# Nanobody variants against a bacterial toxin-antitoxin repressor

The target is the bacterial cytotoxic translational repressor of a toxin-antitoxin stability system.

Target sequence: MPAKVPPFKLQFETIFLESYSRLKPTEQKVIDKAVRRLTTNPRHPSLAIHKAKNAEGKYAEGGNDVFIAYASKSLRVTFEYGPKPGMIAFRNCGYHETCERKI

Starting nanobody, numbered sequentially along the chain: QVQLVESGGGLVQAGGSLRLSCAASGITLSNYFGAWYRQDPGKQRALVARIFWIDIAEYDDSVKGRFTISRDNAKNTVHLQMNSLKPEDTAVYYCNAFNYRNLQNYWGQGTQVTVSS

Backbone model:
């Protein structure tokens, strides 16, 4: 089936991919859904996106802000906008305590 | 052993179409990044199209609207539909699969695409 082209280009940090690979398949599906929502509609209410208070991002394009999105009650995705306009850089994912420890 | 086998390359006139196929064994492509790269003589391989494990695609700007990457999970294949071909599309095209668990790239042997004017 042809893949969809979302309005954002995607970048995945190595830590994100490592954390993702350690999740159970059912948890990975939850993360997948959140990533798709982020890339198509970051204003989706279920994401409950908020700015991380104690983290500094890599990219000035996103104001050096790091954001946290809910994938579920227990699972999180962290990201920033950048490095260029129209891009999302996914930083980490996983259970909220673990993910926020290595945001 | 992981193996990627490309097919579908060849000679075509400008304006024509080709469909490249990449069959994988030893891995399940739906769990990998799939991609097509091209290589011009004397240059490094350049990304043409990528499909993420979540079925989202990215394209080099020069091929947007003309090329479509897709995945067939039942056949464990990745495809590149190449329409409106131009002489500058002439290159060796490589299938690539990225294993995000061990950060390894797997490559096919390449298939020649030649577009005559």
């Amino acid at each position: 089936m042809p893949a969809k082209v979302p309005p954002f280009k995607l970048q995945f940090e190595t830590i994100f991919l490592e954390s993702y690979s350690r999740l159970k398949p059912t948890e990975q599906k939850v993360i997948d859904k959140a990533v798709r929502r982020l890339t198509t509609n970051p204003r989706h209410p279920s994401l409950a996106i908020h700015k991380a208070k104690n983290a500094e991002g890599k990219y000035a394009e996103g104001g050096n802000d790091v954001f946290i999105a809910y994938a579920s009650k227990s699972l999180r995705v962290t990201f920033e906008y950048g490095p260029k306009p129209g891009m999302i850089a996914f930083r980490n994912c996983g259970y909220h305590e673990t993910c926020e420890r290595k945001i | 052993q992981v193996q990627l086998v490309e097919s579908g390359g060849g000679l075509v006139q400008a304006g024509g179409s080709l469909r490249l196929s990449c069959a994988a064994s030893g891995i399940t492509l739906s769990n990998y990044f799939g991609a097509w790269y091209r290589q011009d003589p004397g240059k490094q391989r350049a990304l043409v199209a990528r499909i993420f494990w979540i079925d989202i695609a990215e394209y080099d700007d020069s091929v947007k609207g003309r090329f479509t990457i897709s995945r067939d999970n039942a056949k464990n294949t990745v495809h590149l539909q190449m329409n409106s071909l131009k002489p500058e599309d002439t290159a060796v095209y490589y299938c690539n699969a990225f294993n995000y668990r061990n950060l390894q790239n797997y490559w096919g042997q390449g298939t020649q695409v030649t577009v005559s004017s």

All structures and changes in binding described here are computational predictions, and none has been confirmed by measurement.

## Phe52→Ala and Ile56→Leu

Both changes fall in the binder's CDR2, where Phe52 rests against target Leu10 and Phe12, and Ile56 against target Pro6, Leu10 and Thr39. The variant ranks far lower than the starting design, which remains the working design. No reliable pose emerges. Removing the aromatic ring probably leaves a hydrophobic cavity, though the leucine may share the blame.

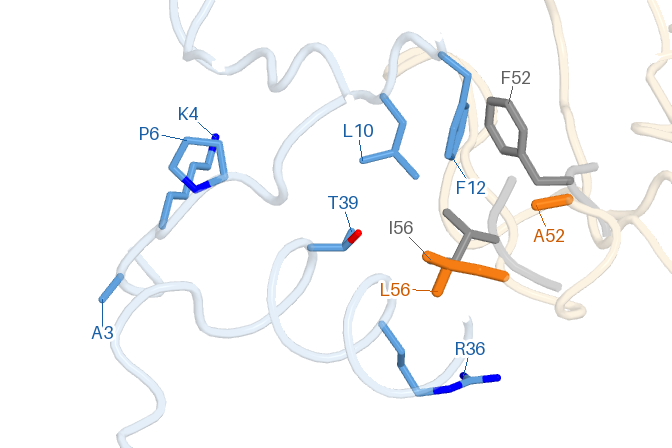
Phe52→Ala and Ile56→Leu near target Pro6, Leu10, Phe12 and Thr39, with old side chains gray, new ones orange and target residues blue. Here and below, any dashes link polar atoms that lie close in one sampled model; the discussion ignores those that don't recur across predictions.

## Trp53→Arg and Ile56→Trp

Binder Trp53, also in CDR2, contacts target Phe12, Leu17 and Tyr20 and hydrogen-bonds to Tyr20 and Asp32. Replacing it together with Ile56 is predicted to be strongly deleterious, and the pair is dropped. The binder's placement becomes uncertain. Arginine would put a charge among hydrophobic side chains, while tryptophan may be too bulky at 56.

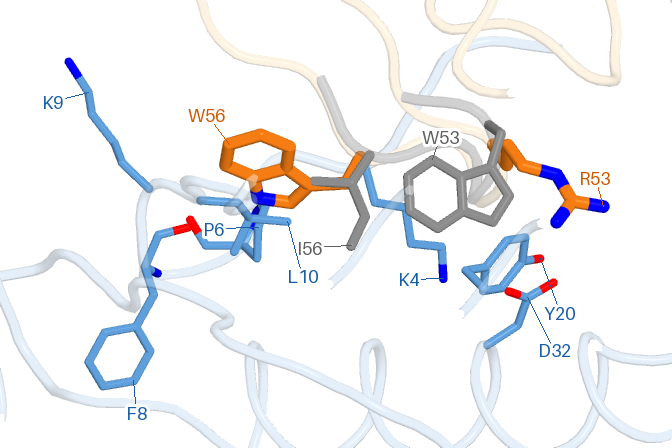
Trp53→Arg and Ile56→Trp laid onto the earlier pose, near target Pro6, Leu10, Tyr20 and Asp32.

## Glu58→Asn

In CDR2, Glu58 lies against target Lys9 and hydrogen-bonds to the backbone of target Leu10. The variant ranks higher and becomes the working design. Asparagine keeps both interactions, and target Lys9 gains a backbone hydrogen bond with binder Tyr59 and a salt bridge with framework Asp61. The shorter amide may let this stretch settle better against the target's strand.

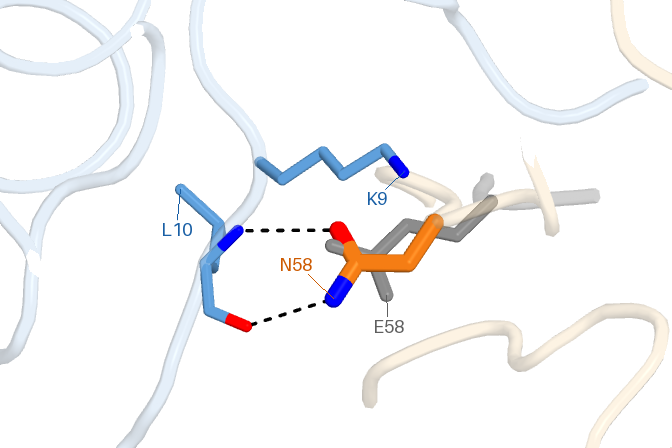
Glu58→Asn beside target Lys9 and Leu10.

## Tyr59→Thr and Leu103→Met

Besides its backbone bond to Lys9, binder Tyr59 touches target Val5, while Leu103 in CDR3 only grazes target Thr14. Together the changes are computed to be favorable, and both are kept.

Thr59 retains the backbone bond but gives up Val5, and binder Ile56 trades target Pro6 for contact with Thr39. Met103 lies against Thr14 and Leu17 on a target helix. Its flexible reach is a plausible source of the gain, although neither change is tested alone.

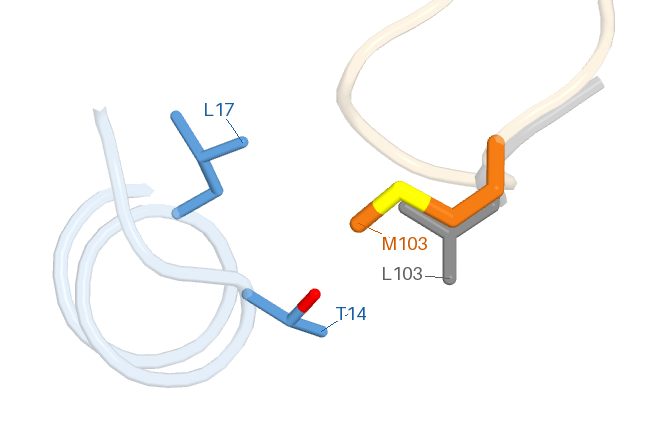
Leu103→Met beside target Thr14 and Leu17.

## Asn58→Asp and Tyr100→Phe

Binder Asn58 bonds to the target's Leu10 backbone, and Tyr100 in CDR3 covers target Leu17 and Tyr20. This variant is expected to be a weaker binder and is set aside. Phe100 keeps the tyrosine's partners, but Asp58 loses the hydrogen bond and binder Met103 leaves Leu17. Aspartate cannot donate a hydrogen bond as the amide can, which may contribute.

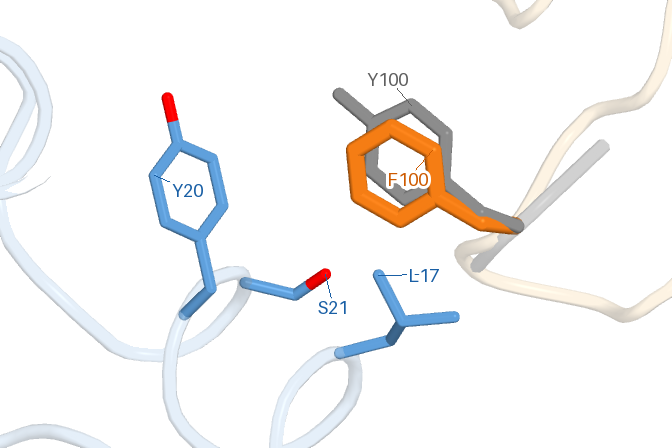
Tyr100→Phe near target Leu17, Tyr20 and Ser21.

## Ile56→Leu and Met103→Val

Binder Ile56 now sits among target Leu10, Arg36 and Thr39, and Met103 on target Thr14 and Leu17. The pair ranks lower and is not kept.

Leu56 misses Thr39, and Val103 finds no lasting partner. The pose shifts, so that binder Ile51 meets target Ala3 and binder Asp55 and Ala57 make backbone bonds with target Lys4, while binder Thr59 loses its bond to Lys9. These new contacts apparently do not make up for the losses.

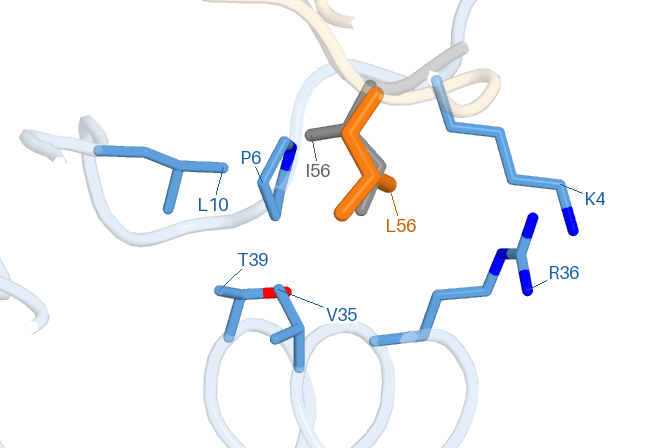
Ile56→Leu near target Lys4, Leu10, Arg36 and Thr39.

## Trp53→Phe and Ile54→Pro

Next to the binder's hydrogen-bonded Trp53, Ile54 touches target Asp32 and Val35 and has a backbone hydrogen bond with Arg36. The changes are computed to be highly unfavorable and are discarded. Phe53 reaches only Val35 and Pro54 has no stable contact, although binder Asp55 gains a salt bridge with Arg36. Losing the indole NH while constraining the backbone probably unseats the loop tip.

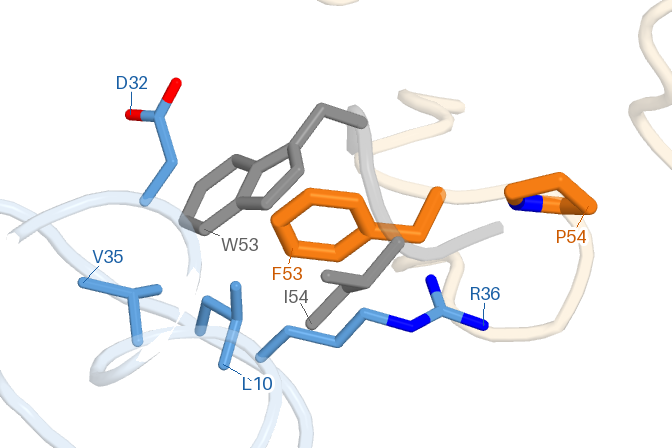
Trp53→Phe and Ile54→Pro, with the old binder laid onto the new pose, near target Leu10, Asp32, Val35 and Arg36.

## Asn58→Arg and Arg101→Gln

Binder Asn58 adjoins target Lys9 and Leu10, and Arg101 in CDR3 touches target Ser21. The variant is expected to be a much weaker binder, so the working design stands. It cannot be placed with confidence. A long, positive side chain beside Lys9 is a likely problem, but the glutamine's part is unknown.

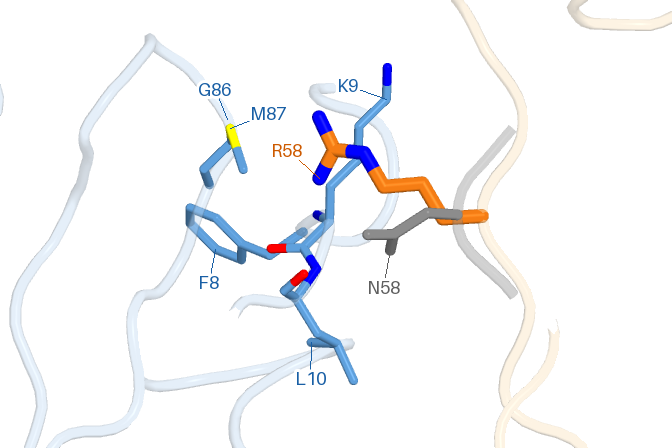
Asn58→Arg laid onto the earlier pose, near target Phe8, Lys9 and Leu10.

## Ile56→Leu and Asn58→Ile

Both binder positions meet target Leu10, Ile56 through packing and Asn58 through its hydrogen bond. The combination ranks far lower and is dropped. There is no dependable pose to inspect, but isoleucine lacks a polar group to replace the amide, and leucine may fit less well at 56.

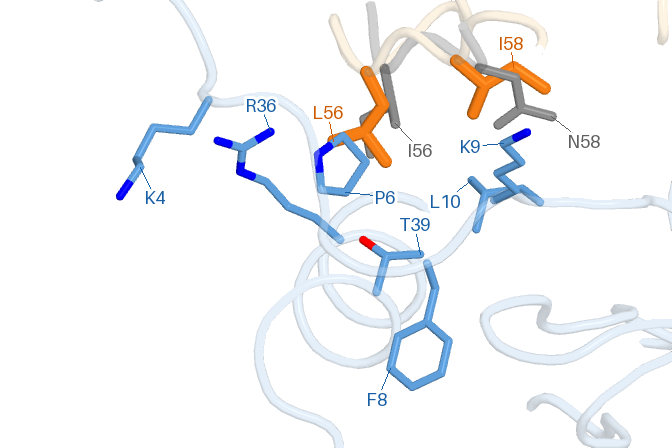
Ile56→Leu and Asn58→Ile near target Lys9, Leu10, Arg36 and Thr39.

## Trp53→Phe and Met103→Gln

Binder Trp53 and Met103 share target Leu17, with the tryptophan also bonding to target Tyr20 and Asp32. These changes are predicted to be deleterious, and neither is retained. Phe53 touches only Tyr20 and makes no hydrogen bonds, while Gln103 merely brushes target Thr14. Both let go of Leu17, suggesting that reduced hydrophobic cover adds to the cost.

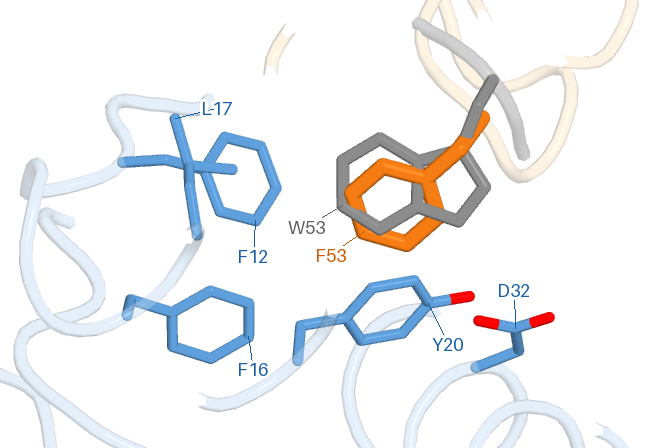
Trp53→Phe near target Phe12, Phe16, Leu17, Tyr20 and Asp32.

## Tyr32→Asn and Tyr100→Ile

Tyr32 in the binder's CDR1 has no persistent target contact, whereas Tyr100 lies on target Leu17 and Tyr20. The variant is expected to be a stronger binder and takes over as the working design.

Asn32 also stays clear of the target, and Ile100 keeps both partners. Binder Phe98 now reaches Leu17, and Met103 reaches target Glu18. A more compact residue at 100 may let CDR3 approach the helix, though Asn32 could be helping indirectly.

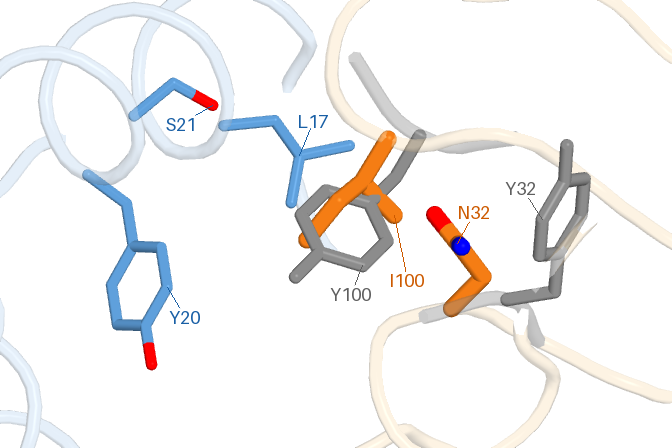
Tyr100→Ile and Tyr32→Asn, with target Leu17, Tyr20 and Ser21.

## Ile54→Trp

Binder Ile54 fits against target Asp32, Val35 and Arg36, with a backbone bond to the arginine. This single change ranks far lower and is rejected.

Trp54 keeps only Val35. Binder Asp55 forms a salt bridge with Arg36, but binder Ile56, Phe98 and Ile100 lose target Thr39, Leu17 and Tyr20, respectively. The indole seems too large for the site, disturbing contacts as far away as CDR3.

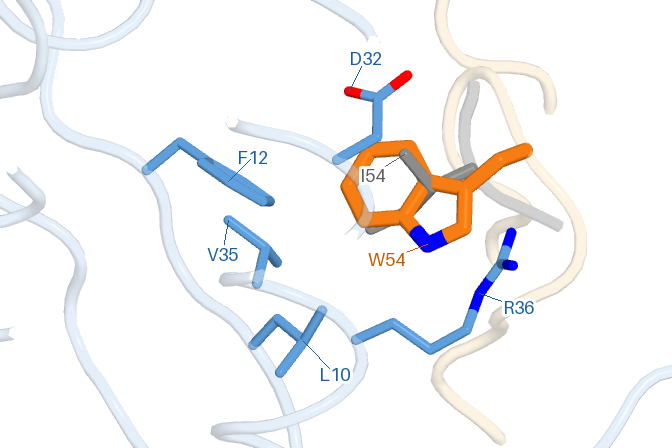
Ile54→Trp near target Asp32, Val35 and Arg36.

## Asn31→Lys and Ala57→Pro

Neither Asn31 in CDR1 nor Ala57 in CDR2 consistently touches the target in the working design. The pair is predicted to be beneficial, and both changes are carried forward. The new residues make no steady contact either, and binder Phe98 and Met103 lose target Leu17 and Glu18, respectively. The contacts do not explain the gain, although proline might stiffen CDR2 in a useful shape.

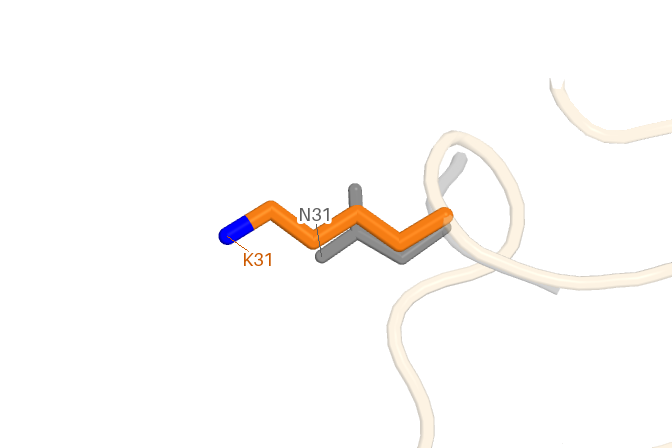
Asn31→Lys, with no target residue close enough to be drawn.

## Ile54→Tyr and Arg101→Leu

Binder Ile54 holds target Asp32, Val35 and Arg36, while Arg101 now only skims target Ser21 and Gln28. The variant is computed to be highly unfavorable and goes no further. Its pose is unresolved. Given the result with tryptophan, another large ring at 54 is the likelier cause.

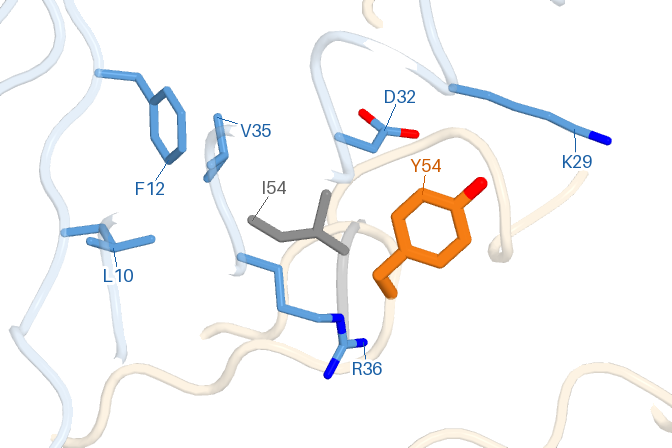
Ile54→Tyr near target Asp32, Val35 and Arg36.

## Asn58→Trp and Met103→Tyr

Aromatic rings replace binder Asn58, bonded to target Leu10, and Met103, which lies on target Thr14 and Leu17. A much weaker binder is expected, and the working design is unchanged. Tyr103 preserves the methionine's contacts. Trp58 still touches target Lys9, but the hydrogen bonds from binder positions 58 and 59 both vanish, pointing to disruption along the strand.

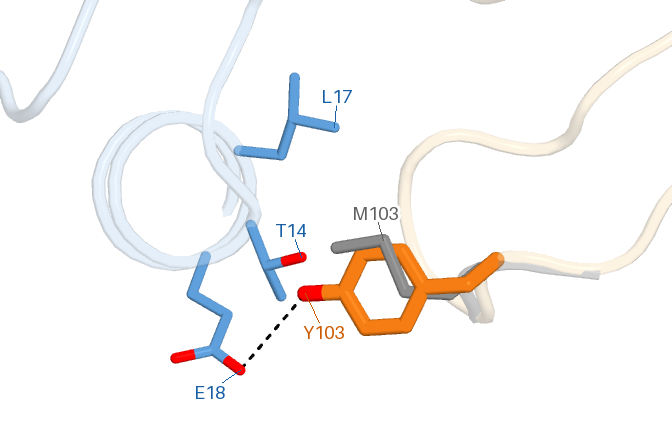
Met103→Tyr near target Thr14, Leu17 and Glu18.

## Phe52→Tyr and Ile100→Pro

Binder Phe52 covers target Leu10 and Phe12, and Ile100 spans target Leu17 and Tyr20. The variant ranks far lower and is not adopted.

Tyr52 keeps its packing and adds a hydrogen bond to the Leu10 backbone, yet binder Thr59 loses its bond to target Lys9 and Pro100 loses Tyr20. The hydroxyl may displace the strand contacts, or proline may distort CDR3.

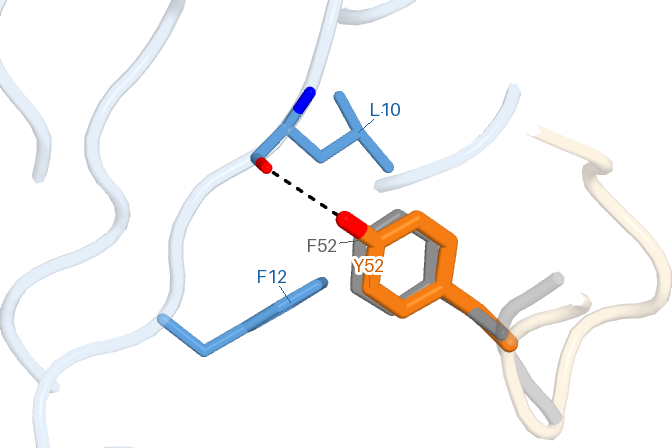
Phe52→Tyr beside target Leu10 and Phe12.

## Phe52→Val

Here the binder's ring over target Leu10 and Phe12 is changed alone. The substitution is predicted to be strongly deleterious, so Phe52 stays. Valine touches Phe12 but not Leu10, and added contacts from binder Phe33 to Phe12 and Ile54 to target Arg36 do not compensate. The site appears to need a side chain large enough to span both strand residues.

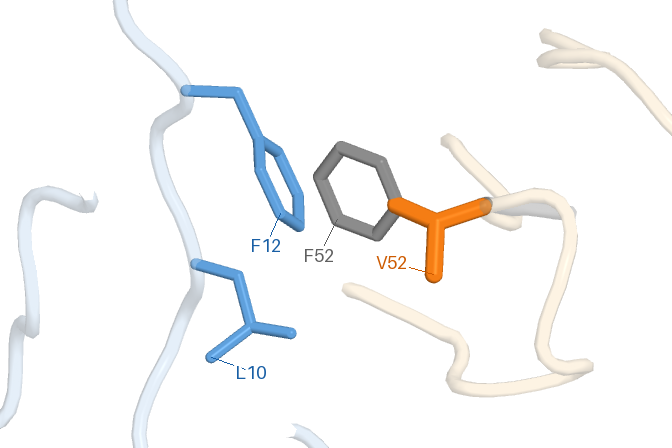
Phe52→Val beside target Leu10 and Phe12.

## Asn58→Leu

Binder Asn58, which touches target Lys9 and bonds to the Leu10 backbone, gives way to a nonpolar residue of similar size. The change is computed to be unfavorable and is left out. Leucine keeps Lys9 but loses the hydrogen bond, while binder Ile54 gains packing on target Arg36 and Met103 loses target Thr14. This suggests that the amide matters beyond filling space.

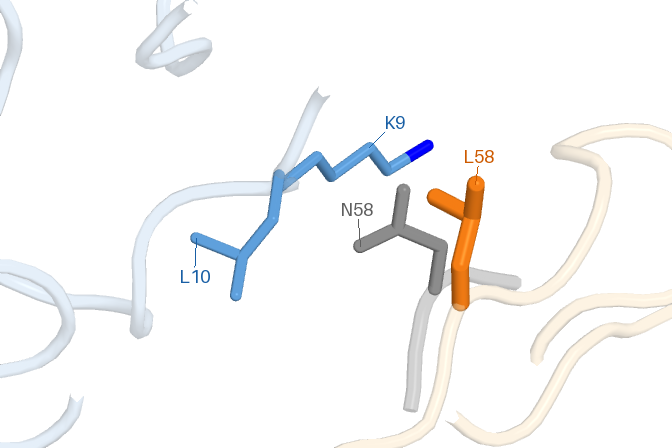
Asn58→Leu beside target Lys9 and Leu10.

## Thr59→Gln and Ile100→Asp

Binder Thr59 has its backbone bond with target Lys9, and Ile100 rests on target Leu17 and Tyr20. The variant ranks far lower and is discarded. No convincing pose is found. A carboxylate against that hydrophobic surface is the more probable cause, since position 59 interacts through its backbone.

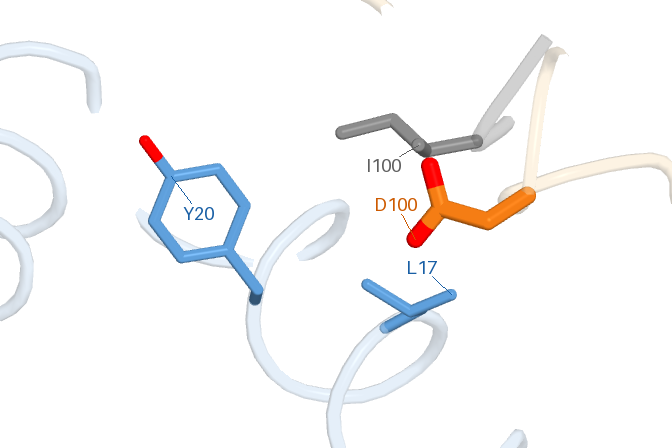
Ile100→Asp laid onto the earlier pose, near target Leu17 and Tyr20.

## The final design

The best design carries Asn31→Lys, Tyr32→Asn, Ala57→Pro, Glu58→Asn, Tyr59→Thr, Tyr100→Ile and Leu103→Met. It ranks far higher than the start, and its interface is predicted with confidence.

Final sequence: QVQLVESGGGLVQAGGSLRLSCAASGITLSKNFGAWYRQDPGKQRALVARIFWIDIPNTDDSVKGRFTISRDNAKNTVHLQMNSLKPEDTAVYYCNAFNIRNMQNYWGQGTQVTVSS

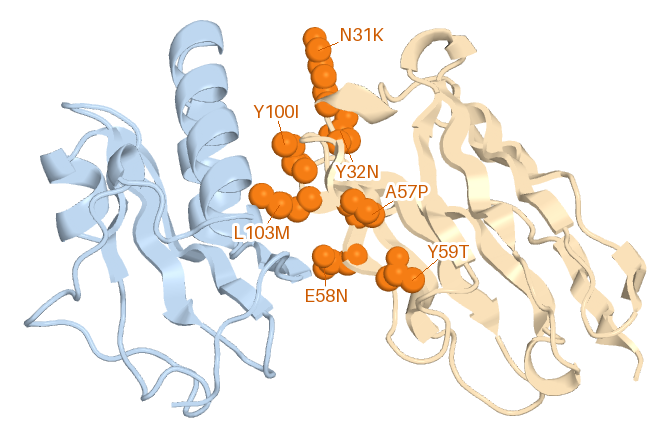
The whole final complex, with the target pale blue, the binder pale orange and side chains that differ from the start as orange spheres.

## What this target wants from a binder

The predictions favor a hydrophobic CDR2 core. Binder Phe52 spans target Leu10 and Phe12, while Trp53 contacts target Phe12, Phe16, Leu17 and Tyr20 and hydrogen-bonds to Tyr20 and Asp32. Isoleucine is preferred at 54, against target Asp32 and Val35, and at 56, against target Leu10, Arg36 and Thr39. The evidence for 53 and 56 comes only from paired changes.

Along the target's strand, the favored arrangement is polar. A small neutral amide at binder position 58 bonds to the Leu10 backbone, while the binder's Thr59 backbone and Asp61 engage Lys9. On the helix, nonpolar CDR3 side chains do well, with Ile100 on target Leu17 and Tyr20 and Met103 on target Thr14 and Leu17.

The predictions argue against shrinking binder positions 52 or 53, large rings at 54, and charged, bulky or nonpolar replacements for Asn58. They also disfavor, though only in paired changes, proline at 54 or 100, a charge at 100, and a short or polar residue at 103.